# Side-chain substitutions in a minibinder against a resolvase domain

The target is a resolvase domain-containing protein from Enterobacteriaceae, possibly just one domain of it: MNVRIYCRASTEGQHADRALTSLREFSKLKGWQIAGEYIENASGAKLERIELMRLLSEAQPGDLLLVEAIDRLSRLEHSAWVELKDTLNRKGLIIVSMDLPTSWQMVEMAGNDLTSGILRAVNAMLIDILATMARQDYETRRKRPTARHRAG

The starting design is a 72-residue minibinder: GDDDDDEEEKARLRRKALRRLIKAAQNLIKAQRKVQAAKKAGDEVSEKDERRLKRARKRALKRARRLQEVMQ

The site is a mostly helical, hydrophobic surface. Binder helix 1 runs from target M133 and Q136, across L126 and L119, to the loop residues M109 and D113. Helix 2 lies alongside, covering target L114, T115, I118, M125 and I129.

All structures and binding effects described here come from computation, with nothing measured. Each variant is compared with its parent, the best design up to that point, and every substitution is in the binder.

## L18W+L61V

This variant is predicted to bind far worse. In the parent, binder L18 on helix 1 rests against target L130, and L61 on helix 2 meets target I118. The variant has no reliable modelled pose, so its contacts are unknown. Tryptophan may crowd the first spot, or valine may fall short at the second. The starting design remains the parent.

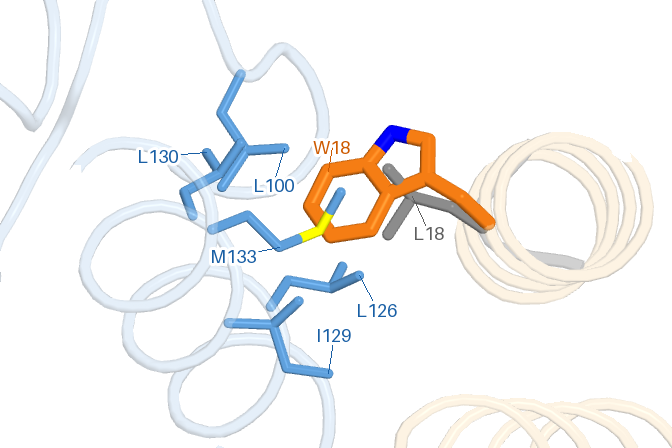
L18W near target L126, L130 and M133, with the old side chain in gray, the new one in orange and target residues in blue. Only one of the repeated predictions is pictured each time, with dashes for its possible hydrogen bonds; the description keeps to bonds found in a majority of the models.

## I22K+K54M

The pair is predicted to weaken binding and is not kept. Binder I22 sits against target L100 and L126. Lysine preserves those contacts and also reaches L130, but it brings a charge into a cluster of leucines, a plausible cost. Position 54 has no consistent target contact with either side chain. Elsewhere, binder L67 loses touch with target M125.

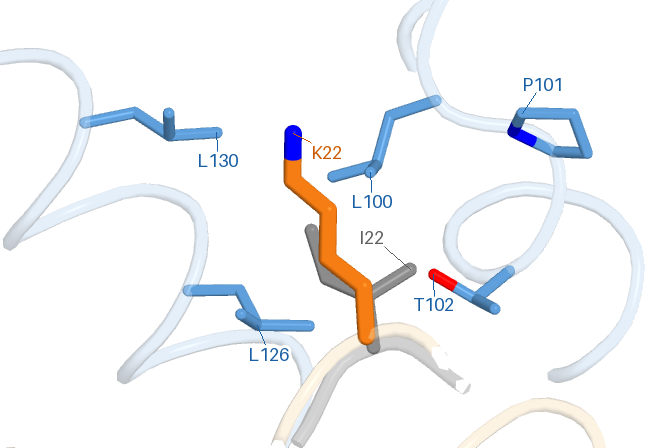
I22K with target L100, L126 and L130.

## Q32E

On its own, Q32E is predicted to impair binding severely. Binder Q32, on helix 1, lies against target M109 and T115 and hydrogen-bonds to D113. Glutamate keeps the packing but hydrogen-bonds to T115 instead. Trading a neutral amide for a negative charge near an aspartate could be unfavorable.

Binder R15 gains a salt bridge to target D137, while R57 stops packing against T115 and L67 against M125. The parent is unchanged.

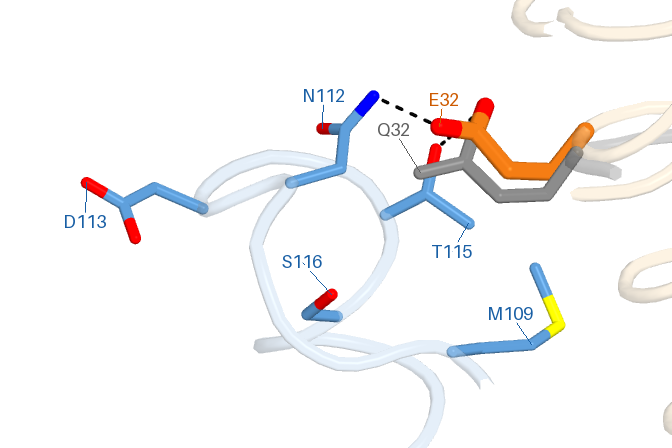
Q32E beside target M109, D113 and T115.

## L18V+L21Y

This combination is expected to be a much weaker binder and is dropped. Binder L21 occupies the middle of the interface, against target V122, M125 and L126, while L18 touches L130. Tyrosine adds a ring and a hydroxyl that may not fit this hydrophobic patch. With no dependable pose for the variant, neither that idea nor the effect of shortening position 18 can be checked.

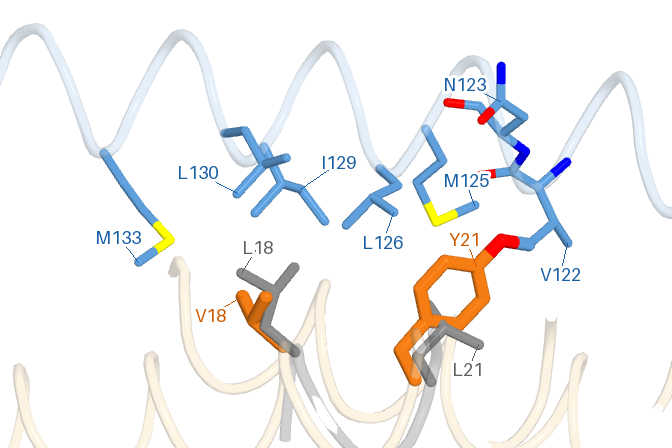
L21Y and L18V with target V122, M125, L126 and L130.

## Q26I+Q68I

These substitutions are predicted to weaken binding greatly, so neither is retained. In the parent, binder Q26 leans on target P101 and Q68 on M125. Isoleucine might seem a match for such nonpolar partners, but it is shorter, branches near the backbone and cannot hydrogen-bond through its side chain. No convincing complex emerges to show which change matters.

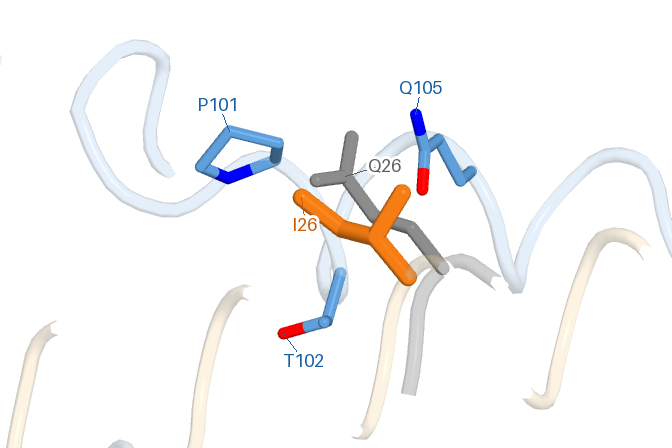
Q26I near target P101, T102 and Q105.

## D4N+L61K

The variant is predicted to bind worse and is set aside. Binder D4 only grazes target R144, and asparagine makes no lasting contact. K61 still lies against target I118, as leucine did, though a charged side chain is probably a poorer partner for it. Binder R57 also loses its packing against target T115, and L67 against M125, suggesting that helix 2 sits less snugly.

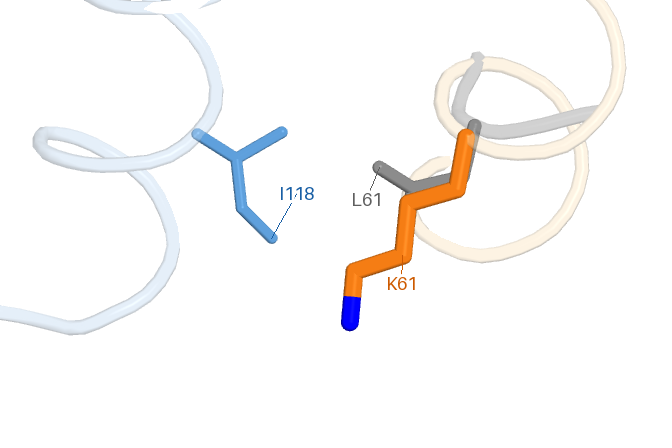
L61K next to target I118.

## L18V+Q32E

Together, these are predicted to improve binding, and the variant becomes the parent. Binder V18 touches target M133, where leucine touched L130. E32 packs against target M109 and T115 and hydrogen-bonds to T115, despite sitting near the like charge of D113. Binder R14 loses its hydrogen bond to target Q136, and R57 its packing against T115.

This variant differs from Q32E alone only by L18V, so valine accounts for the turnaround when E32 is present. Perhaps the smaller residue lets helix 1 settle differently, though the contacts do not establish that. It also cautions against blaming valine for the L18V+L21Y result.

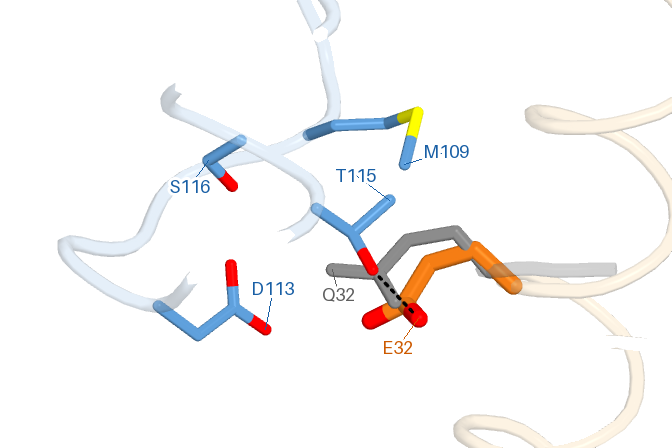
Q32E among target M109, D113, T115 and S116.

## A25L+L28F

Enlarging these helix 1 residues is predicted to impair binding sharply, and both changes are discarded. Binder A25 sits against target T102, and L28 against T115 and L119. The variant cannot be placed on the target with confidence. Crowding is a reasonable guess, since extra bulk on a closely fitting helix face can hold neighboring residues away from their partners.

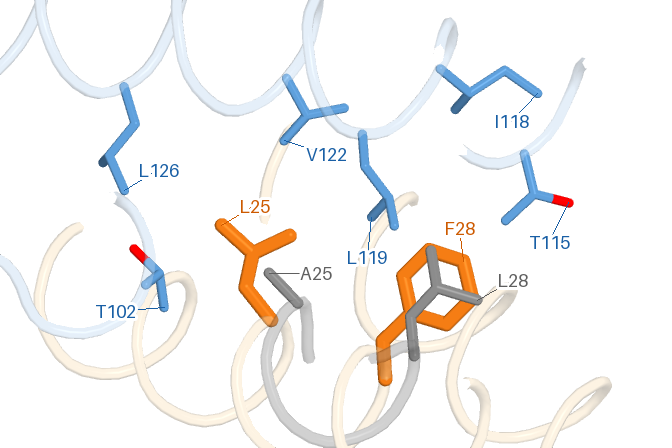
A25L and L28F with target T102, T115 and L119.

## L53A+R57N

This variant is expected to be a far weaker binder and is not carried forward. Binder R57, on helix 2, packs against target L114 and I118 and hydrogen-bonds to T115. The shorter asparagine merely brushes T115 and I118, and alanine removes the faint contact of binder L53 with T115.

Binder M71 picks up target M133, evidently without compensating. Lost reach at position 57 is the likelier cause, although L53A may contribute.

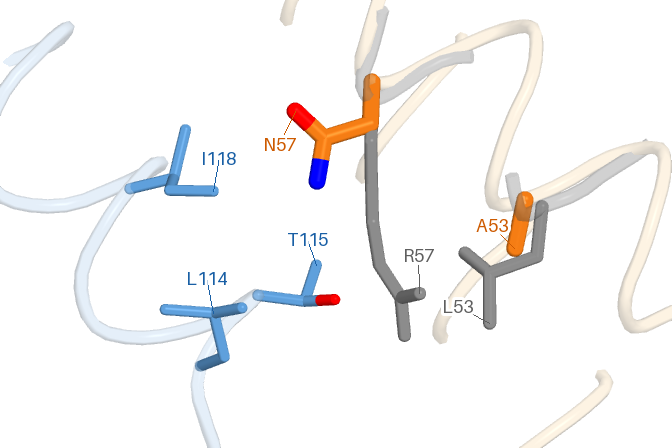
R57N and L53A near target L114, T115 and I118.

## R57H

Histidine here is predicted to leave binding about the same. Like arginine, it packs against target L114 and I118 and hydrogen-bonds to T115, and binder L28 gains a contact with I118. Because histidine is usually neutral, packing and hydrogen bonding seem to matter more here than a full positive charge. With no clear gain, the parent keeps R57.

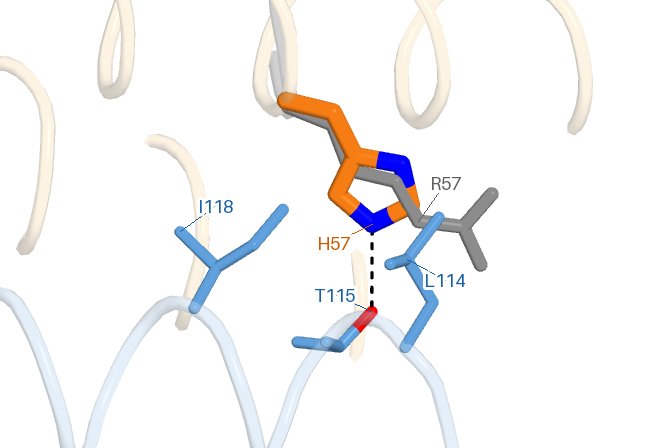
R57H with target L114, T115 and I118.

## L21W+M71F

The double substitution is predicted to bind much worse and is dropped. In the parent, binder L21 contacts target V122 and L126, and M71 contacts I129. No trustworthy pose is obtained with the aromatic replacements. The result echoes L18V+L21Y and suggests limited room at position 21, though neither ring was tested there alone.

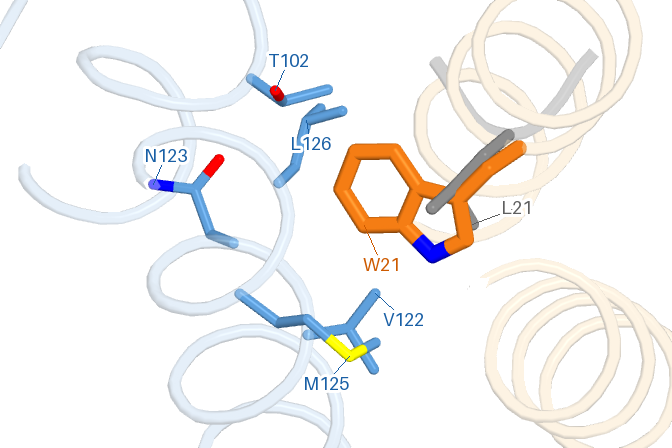
L21W near target V122, M125 and L126.

## D3F+R57M

This pair is predicted to weaken binding substantially and is not kept. Position 3 stays clear of the target with either residue. M57 retains the contact with target I118 but loses L114 and the hydrogen bond to T115. Meanwhile, binder R14 regains its hydrogen bond to target Q136, and M71 touches T132.

Although D3F could play a part, a pattern emerges at position 57. Arginine and histidine both pack and hydrogen-bond, whereas the variants lacking that combination fare poorly.

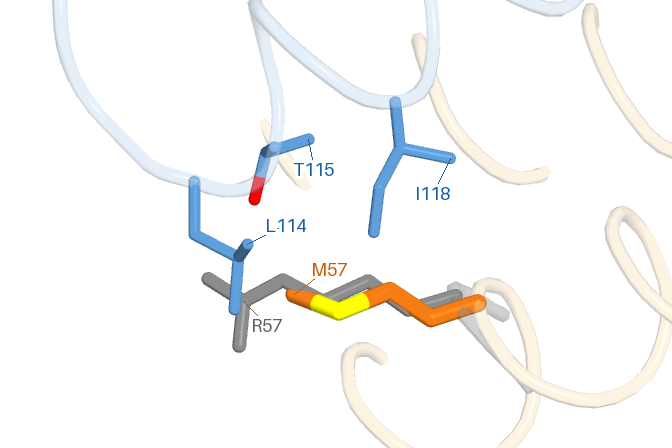
R57M beside target L114, T115 and I118.

## A11R

A11R is predicted to strengthen binding and is adopted into the parent. Binder A11, early in helix 1, has no regular target contact, while arginine reaches just far enough to graze target D137. Binder R14 recovers its hydrogen bond to target Q136 and M71 gains M133, although L67 loses M125.

The direct contact is faint, so general attraction toward the acidic D137, or a better-seated helix, may explain the gain.

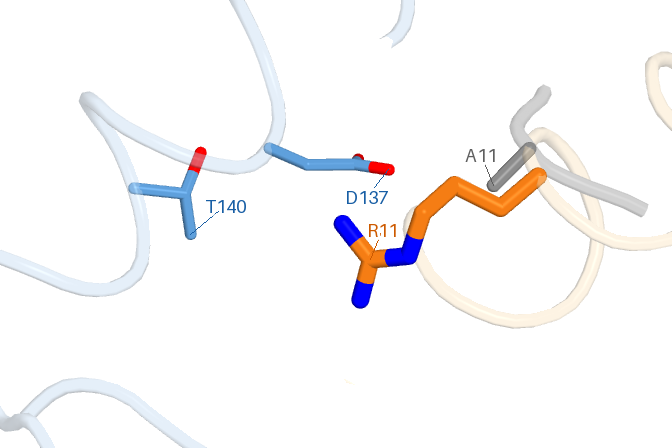
A11R near target D137 and T140.

## L21T+E47K

The variant is expected to be a stronger binder, and both substitutions carry forward. Threonine at binder position 21 keeps the contact with target L126 but gives up V122, while binder L28 gains I118. Position 47, on helix 2, makes no steady target contact before or after its charge reversal.

A smaller residue at 21 might let the helix sit closer, consistent with the poor results of the aromatic variants. E47K could instead act through overall charge or helix stability, and the two effects cannot be separated.

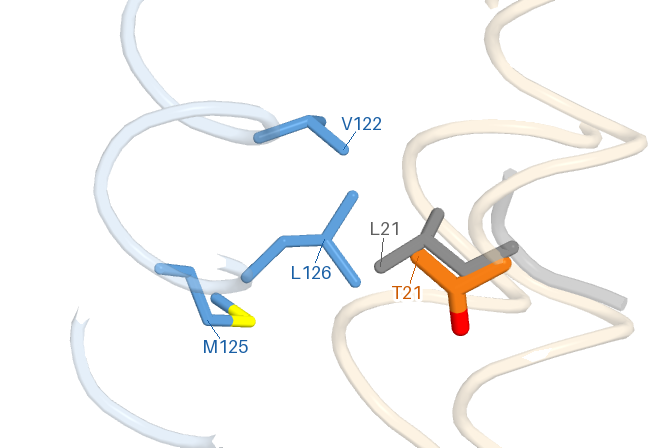
L21T with target V122, M125 and L126.

## A64W

This substitution is predicted to impair binding greatly, so the parent keeps alanine. Binder A64 rests against target M125. Tryptophan packs against A121, V122 and M125 and hydrogen-bonds to the A121 backbone, while binder L67 gains M125 and L126.

These added contacts do not explain the loss. The large ring may strain the fit between the helices, and a bigger footprint need not mean a better one.

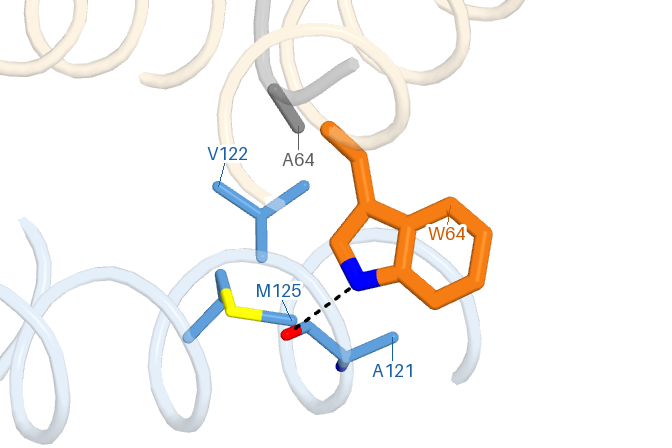
A64W against target A121, V122 and M125.

## D4W+L67F

The pair is predicted to bind far worse and is not retained. Binder W4 reaches target R144, where aspartate had no persistent contact. F67 keeps leucine's contact with target I129 and adds M125. Elsewhere, binder Q26 loses a hydrogen bond to target Q105. That could reflect a shifted binder, but the contacts do not clearly account for so large a drop.

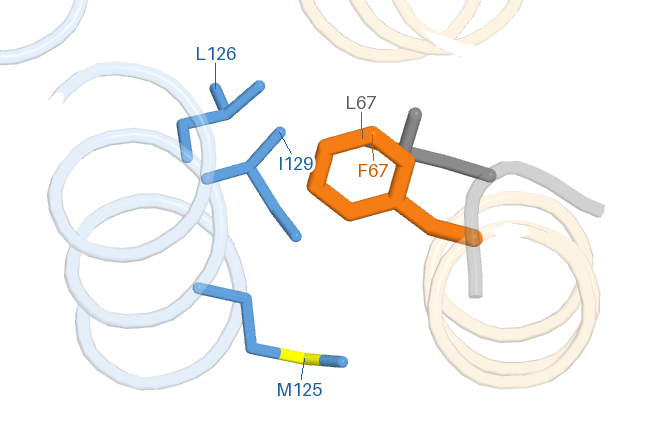
L67F near target M125, L126 and I129.

## The best design and what the target favors

The best design carries A11R+L18V+L21T+Q32E+E47K and is predicted to bind far better than the start, with a confidently modelled interface.

Its sequence is: GDDDDDEEEKRRLRRKAVRRTIKAAQNLIKAERKVQAAKKAGDEVSKKDERRLKRARKRALKRARRLQEVMQ

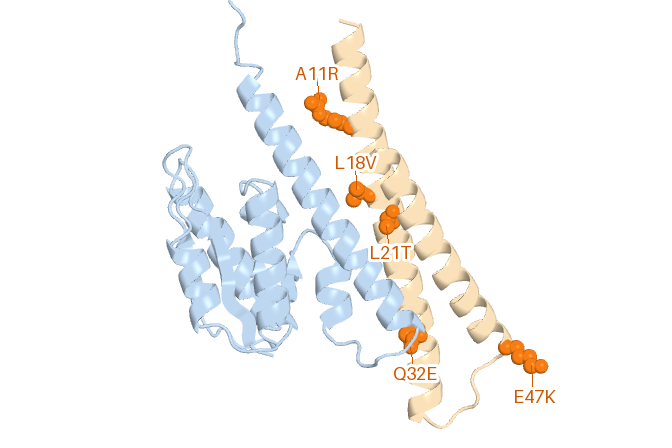
The whole final complex, with the target in pale blue, the binder in pale orange and side chains that differ from the start as orange spheres.

The predictions favor a core of modestly sized, mostly aliphatic side chains. On helix 1, binder T21 and I22 cover target L126, with I22 also meeting L100, while L28 and I29 share target L119. On helix 2, binder L61 meets target I118, A64 and Q68 meet M125, and L67 and M71 meet I129. The best design has smaller residues at 18 and 21, and alanine is preferred to tryptophan at 64.

Around this core, the predictions favor polar side chains with reach. Binder R14 hydrogen-bonds to target Q136, R15 forms a salt bridge with D137, and arginine helps at nearby position 11. Binder Q26 and R33 hydrogen-bond to target Q105, the latter through the target's backbone. Position 57 appears to need a residue that packs against target L114 and I118 while hydrogen-bonding to T115, as arginine and histidine do. Binder E32 also hydrogen-bonds to T115, but it sits near D113 and is supported only in combination with V18.

The predictions argue against aromatic bulk in the core, lysine at 22 or 61, and side chains at 57 that lose the T115 hydrogen bond. Apart from A64W, those warnings come from paired substitutions, so they are better treated as trends than as rules for single positions.